Side-chain swaps in a minibinder against an IrrE N-terminal-like domain

The target was an IrrE N-terminal-like domain-containing protein from the Terrabacteria group.

Target sequence: MNILNMLKGIITQKELLNYCNASIVYEHLPIMINGYVFNYDNVNFIIVNKNLSYYKKKKTILHELAHIELNQLNQADEDLFAFHIQEYEDEADKYLNLIYETIKLEKDIKI

Starting binder: SKREPRMLRLERDTLILQIVDLIDRLEKSPTAGTAEVKSLIAQLKEQYKILKAVEADPGVPPAEQMRLHKGAAAVIVKSIIALQ

Predicted complex (target, then binder):
């Protein structure tokens, strides 16, 4: 298990990313969204919420790498596209924040 | 896909936020005048309209919503790569 080997210091995070065929990008996401994975052009893009704390960014990356490794180990041709959400925050407040952020961004562009 | 309706709505709204953010960033990019970036902005605007139409139609089946979400995500990632 490559994630375990990385946690033990046997391989680096860079080596683990190579084994997972993964690339990390940091993007503006709603506060309740930690990140997600999307396979594009045969690369597993790990999209991480850039506004997370350092610890939450690391935990999110490991969570998404775990999905990728489990998919590889099971030889599954499975859709990895799934959003990682924080379950314990007030959802109404999260939803209102998403609405306000979208409105702010929409004012800056013309569609 | 076996996504709950609430999760599908949250995914869609997240993708919409990313689309709007990326359009703004691409328009402000030094390469905004290139054919590539103009094409990406047009593609993002089309995905925005598609996702807003899904938002407005309670009859869109979950599997179709998921397919449309993946279409939007592909243009989003393509745009992220272009901004690197």
């Amino acid at each position: 298990m490559n994630i375990l080997n990385m946690l033990k210091g046997i391989i680096t995070q860079k080596e683990l990313l190579n084994y997972c065929n993964a690339s990390i990008v940091y993007e503006h996401l709603p506060i309740m969204i930690n990140g997600y994975v999307f396979n594009y052009d045969n690369v597993n893009f790990i999209i991480v919420n850039k506004n997370l704390s350092y610890y939450k960014k690391k935990k999110t990356i490991l969570h998404e790498l775990a999905h990728i490794e489990l998919n590889q180990l099971n030889q599954a041709d499975e859709d990895l596209f799934a959003f990682h959400i924080q379950e314990y925050e007030d959802e109404a407040d999260k939803y209102l924040n998403l609405i306000y952020e979208t409105i702010k961004l929409e004012k800056d562009i013309k569609i | 896909s076996k996504r709950e309706p609430r999760m599908l709505r949250l995914e869609r709204d997240t993708l919409i936020l990313q689309i709007v953010d990326l359009i703004d960033r691409l328009e402000k990019s030094p390469t905004a005048g290139t054919a590539e970036v103009k094409s990406l902005i047009a593609q993002l605007k089309e995905q925005y309209k598609i996702l807003k139409a899904v938002e407005a139609d309670p009859g869109v089946p979950p599997a179709e919503q998921m397919r449309l979400h993946k279409g939007a995500a592909a243009v989003i990632v393509k745009s992220i790569i272009a901004l690197q």

Nothing was measured in a lab: every structure and every effect described here came from a model's predictions.

The first design made the swaps R6→Y/D21→M in binder helix 1. R6 had formed a salt bridge with target E91, while D21 sat near the like charge of target E27. The model judged it less likely to bind than the starting binder, which remained the parent. Y6 found no steady partner, and M21 lay against target H28 and L105 as binder L17 lost H28. Losing the salt bridge may have outweighed any relief of repulsion, though the swaps were not tested separately.

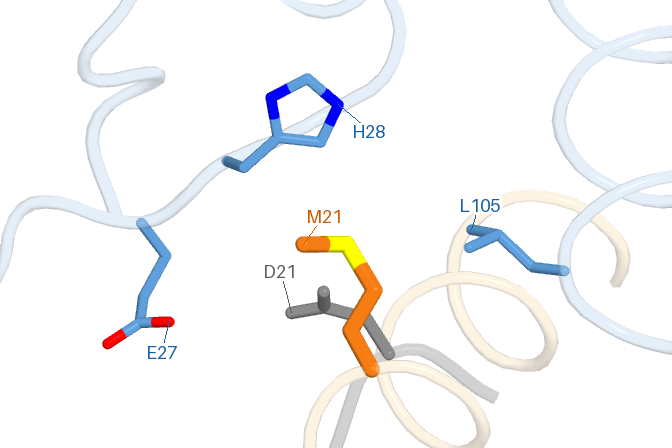
D21→M near target E27, H28 and L105, with the old side chain gray, the new one orange and target residues blue. Each close-up shows one of several predicted models, with close polar atoms joined by dashes; a bond that most other predictions lack is treated as absent in the text.

Next came T14→G/V20→L, also in helix 1. T14 had rested on target P30 and F83, and V20 on target L105, E106 and I109. Predicted binding became less likely. L20 kept those partners and added target T102, but G14 only grazed the target loop at L29, P30 and I33. Glycine removes side-chain packing and tends to loosen a helix, making it a plausible cause.

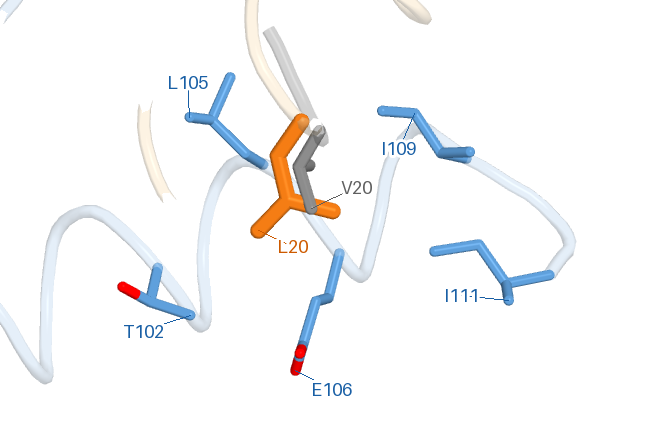
V20→L among target T102, L105, E106 and I109.

L10→Y/D21→M replaced a helix 1 leucine that touched target M32, I33 and I85, along with the aspartate near target E27. By the model, this design was less likely to bind than the parent. Y10 gave up I33, reached target Y95 and hydrogen-bonded to target E91, while M21 again met target H28 and L105. Binder L17 lost both of those residues, so the methionine may have taken over a neighbor's contacts more than it added new ones.

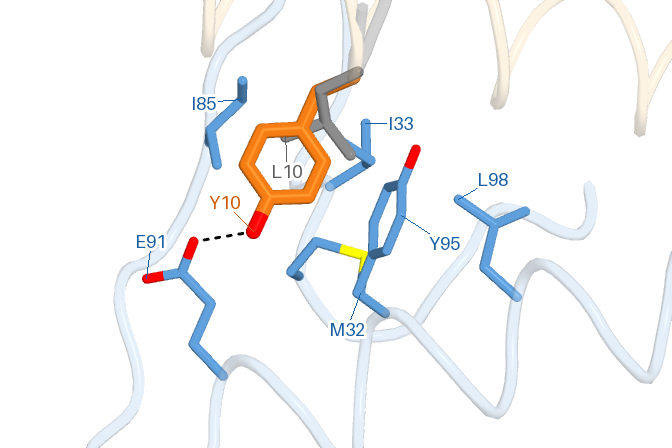
L10→Y with target M32, I33, I85, E91 and Y95.

In helix 3, A74→M/V77→W enlarged two residues facing aromatic side chains on the target's strands. A74 had touched target F38 and Y40, and V77 target Y40 and F45. The result was far less likely to bind in the prediction. M74 kept the same partners and W77 added F38, which binder K70 lost. The bulky tryptophan probably crowded a surface where the helix already lay close.

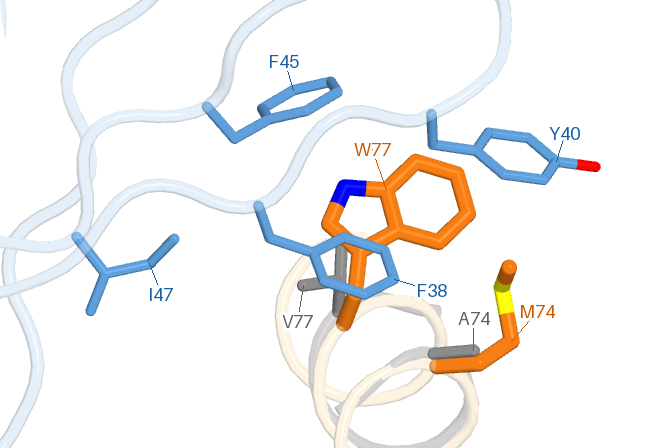
A74→M and V77→W against target F38, Y40, F45 and I47.

D13→K/Q18→E altered charges on helix 1. D13 had contacted target L98, and Q18 lay against target L29 and Y36, hydrogen-bonding to the tyrosine. The modelled chance of binding fell. K13 had no lasting contact, E18 retained those of the glutamine, and binder L17 lost target L98 and L105. Placing a carboxylate in a partly nonpolar site could have been costly even with the hydrogen bond intact.

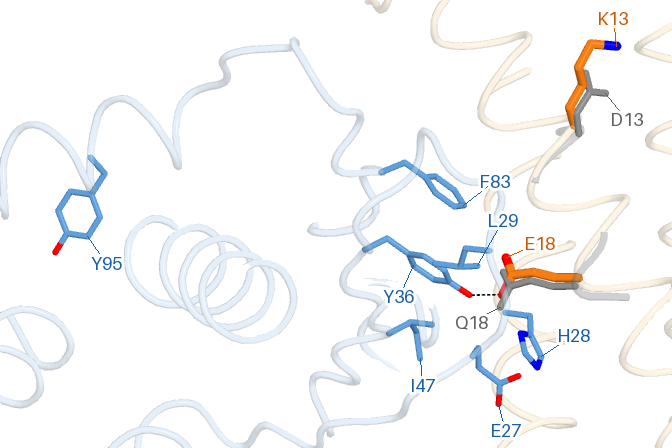
Q18→E and D13→K with target E27, L29, Y36 and Y95.

E11→M/K78→M exchanged two charged residues for methionine. E11 in helix 1 had leaned on target F83, and K78 in helix 3 on target Y40. The model rated this design more likely to bind, and it became the parent. M11 spanned target F81 and F83, and M78 stayed on Y40. Binder R3 and R6 gained contacts around target Y88, while binder D13 and L17 let go of target L98. Flexible nonpolar side chains plausibly suited these aromatic rings better than charged ones, although neither swap could be credited alone.

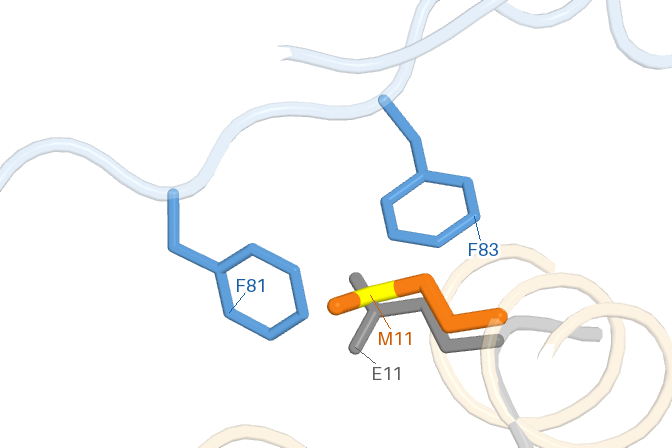
E11→M beside target F81 and F83.

On that parent, M7→R/A74→K introduced positive charges where M7 in helix 1 touched target I85 and Y88, and A74 touched target F38 and Y40. The predicted likelihood of binding was about the same, and neither swap was kept. Both new residues held the old partners, presumably through the nonpolar stems of their side chains. Tolerance of lysine at binder position 74 also suggested that W77 had been the larger problem in A74→M/V77→W.

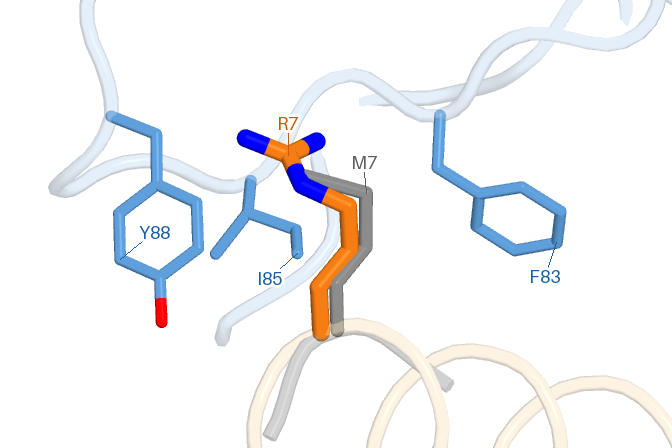
M7→R near target F83, I85 and Y88.

L22→Q/A73→V changed a helix 1 leucine that only brushed target E27 and a helix 3 alanine seated on target F38 and F81. Binding became far less likely, according to the model. Q22 hydrogen-bonded to E27 and V73 added target Y36, but binder R3 and R6 lost their hold around target Y88. A branched valine may have been too large for the alanine's space, disturbing contacts farther away.

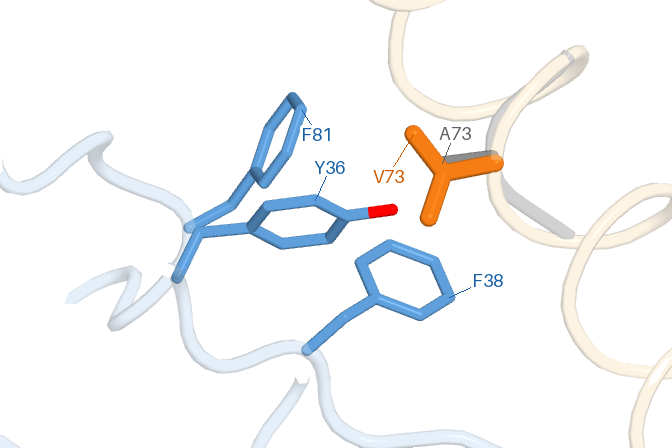
A73→V with target Y36, F38 and F81, the old binder overlaid on the new pose.

L17→M/A74→K paired the lysine over target F38 and Y40 with a swap at helix 1 L17, which lay along target H28, L29 and P30. The model saw essentially no change, so the parent stayed. Both positions kept their contacts, suggesting that methionine could cover this loop about as well as leucine.

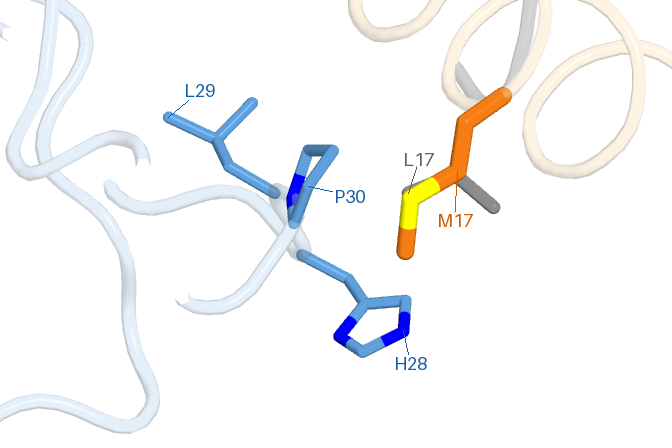
L17→M along target H28, L29 and P30.

In M11→K/A73→V, the outgoing methionine had bridged target F81 and F83, and the alanine had sat on target F38 and F81. This design came out far less likely to bind by the model. K11 kept only F83, V73 retained the alanine's partners, and binder R6 and M7 lost target Y88. A second large drop with V73 strengthened the suspicion that the site needed a small residue, though the charge at binder position 11 may have contributed.

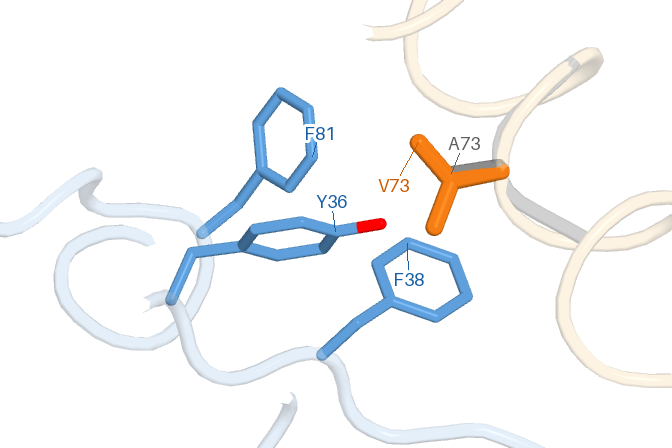
A73→V beside target Y36, F38 and F81, with the old binder placed on the new pose.

T14→D/R25→M changed two residues of helix 1. T14 had nestled against target L29, P30 and F83, and R25 had formed a salt bridge with target E27. The predicted chance of binding dropped sharply. The model could not place the binder with confidence, so no new contacts could be read. Burying an aspartate among nonpolar residues and removing a salt bridge were both plausible causes.

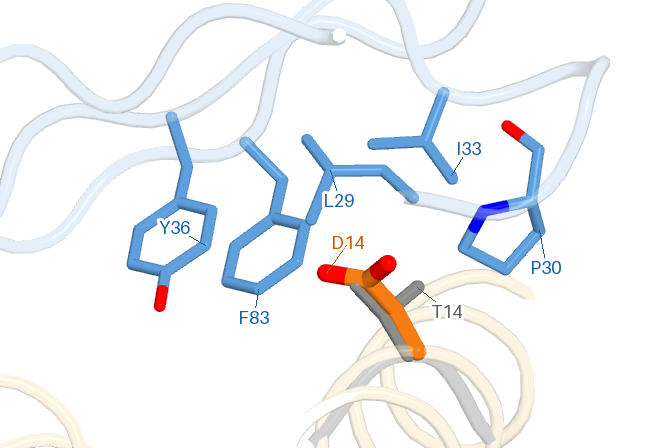
T14→D near target L29, P30, I33 and F83, with the variant superimposed on the parent's pose.

T14→I/I80→F put larger nonpolar residues at that threonine's site on target L29, P30 and F83, and at helix 3 I80, which touched target V25 and E27. The model found this design far less likely to bind. The binder shifted, with I14 meeting target I33, F83 and L98, and F80 meeting target E27, L29 and I47. Binder R3 and R6 came away from target Y88. Extra bulk at either position may have prevented the parent's fit.

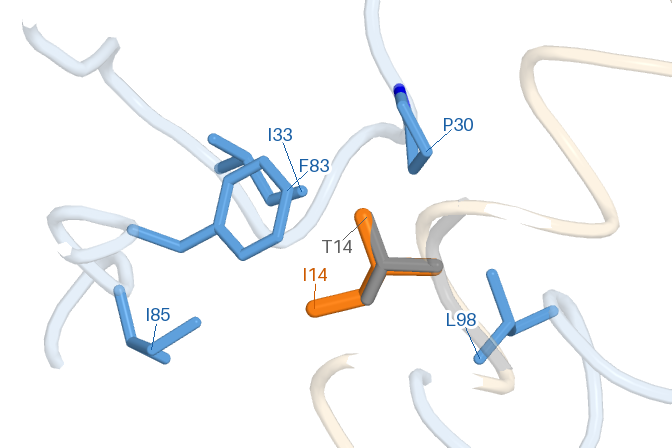
T14→I among target P30, I33, F83 and L98, the old binder aligned to the new pose.

L17→F/H69→N replaced the leucine on target H28, L29 and P30 and a helix 3 histidine resting on target F81. Binding was predicted to be about as likely as before, and the parent was retained. F17 covered the same loop, while N69 scarcely reached F81. Binder position 17 apparently had room for a ring, and the histidine's contact seemed dispensable.

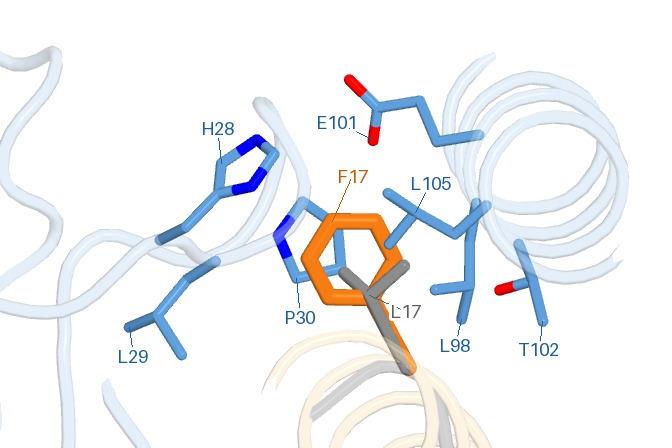
L17→F with target H28, L29, P30 and L105, the old binder overlaid on the new pose.

M7→R/V20→P changed the methionine on target I85 and Y88, plus a helix 1 valine that had no steady target contact in this parent. By the model, the design was more likely to bind, and it became the new parent. R7 kept the methionine's partners, P20 made no stable contact, and binder L15 lost target F83. These contacts did not explain the gain. Since R7 had appeared earlier in a neutral design, proline may have helped by altering the helix's shape, but it was never tested alone.

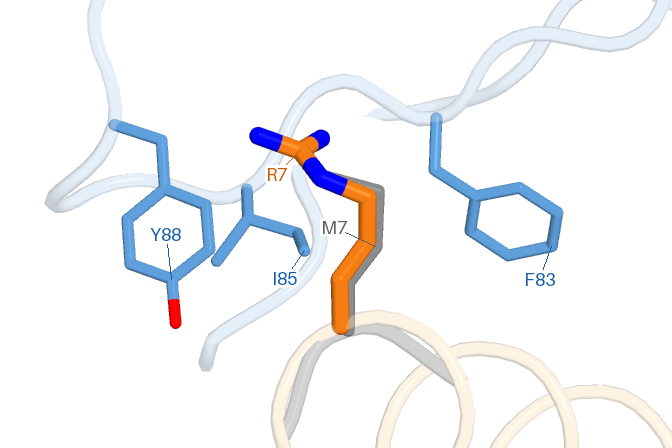
M7→R alongside target F83, I85 and Y88.

R7→M/D21→N restored methionine where arginine touched target I85 and Y88, and neutralized the aspartate near target E27. The modelled likelihood of binding held about level, so the swaps were not carried forward. M7 had the same partners, and N21 lightly touched target E27 and H28. Methionine and arginine again looked interchangeable, and the like-charge pairing appeared to cost little.

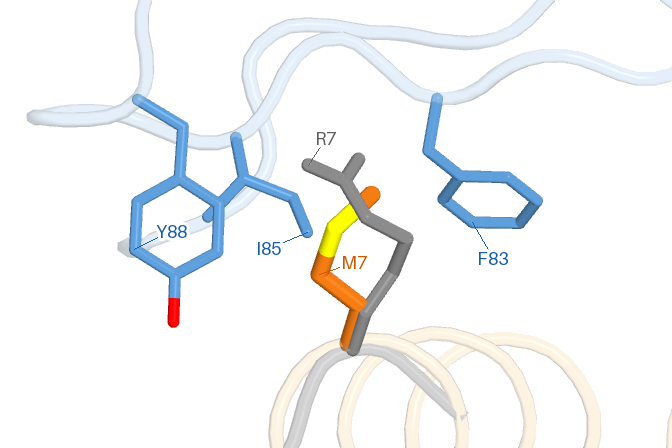
R7→M next to target F83, I85 and Y88.

R6→Q/I81→L replaced an arginine hydrogen-bonded to target Y88 and a helix 3 isoleucine lying on target Y40 and F45. The model left the chance of binding roughly unchanged, and the parent stood. Q6 preserved the hydrogen bond and also rested against Y88, while L81 kept only F45. Both conservative swaps seemed to preserve enough of the original interactions.

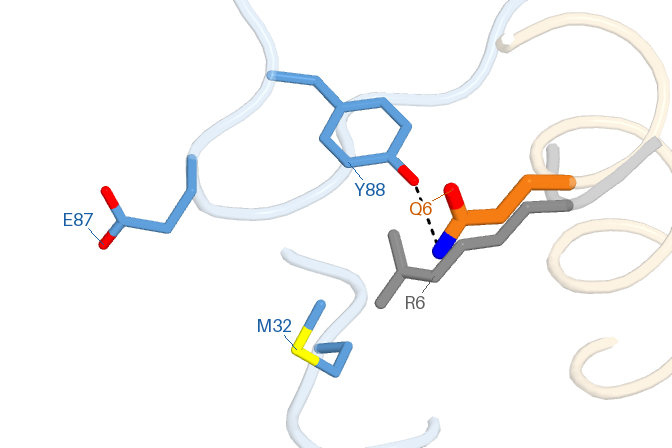
R6→Q near target M32, E87 and Y88.

The best design overall carried M7→R/E11→M/V20→P/K78→M. The model rated it more likely to bind than the starting binder and was confident in its interface.

Final binder: SKREPRRLRLMRDTLILQIPDLIDRLEKSPTAGTAEVKSLIAQLKEQYKILKAVEADPGVPPAEQMRLHKGAAAVIVMSIIALQ

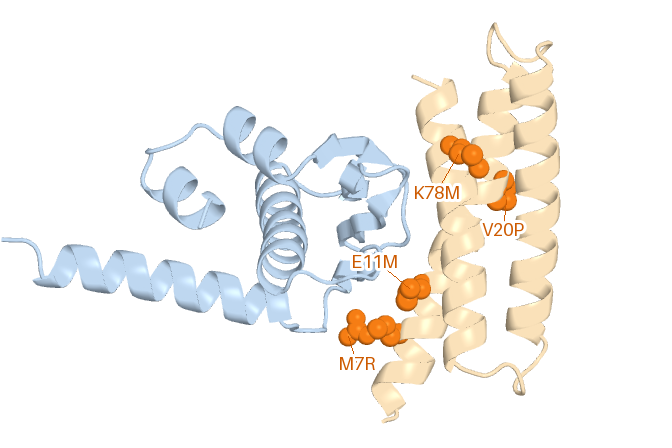
The final complex, with the target pale blue, the binder pale orange and side chains that differ from the start shown as orange spheres.

Taken together, the predictions favored a binder whose helices 1 and 3 covered the target's aromatic strands and the loop from H28 to P30. On helix 1, that meant nonpolar L10 on target I85, M11 on target F81 and F83, and a nonpolar residue at 17, where leucine, methionine and phenylalanine all served. Threonine was preferred at binder position 14, as designs with glycine, aspartate or isoleucine all fared worse. The best design also kept polar links from binder R6 to target Y88, binder Q18 to target Y36, and binder R25 to target E27. Binder position 6 accepted glutamine, position 7 took methionine or arginine, and proline at 20 accompanied an unexplained gain.

On helix 3, the predictions favored a small A73 against target F38 and F81, moderately sized aliphatic residues at binder positions 77, 80 and 81, and M78 over target Y40, with alanine or lysine acceptable at binder position 74. They argued against added bulk at binder positions 73, 77 and 80, charge at 11, 14 and 18, and methionine at 21. Because the swaps came in pairs, each of these single-position preferences remained an inference.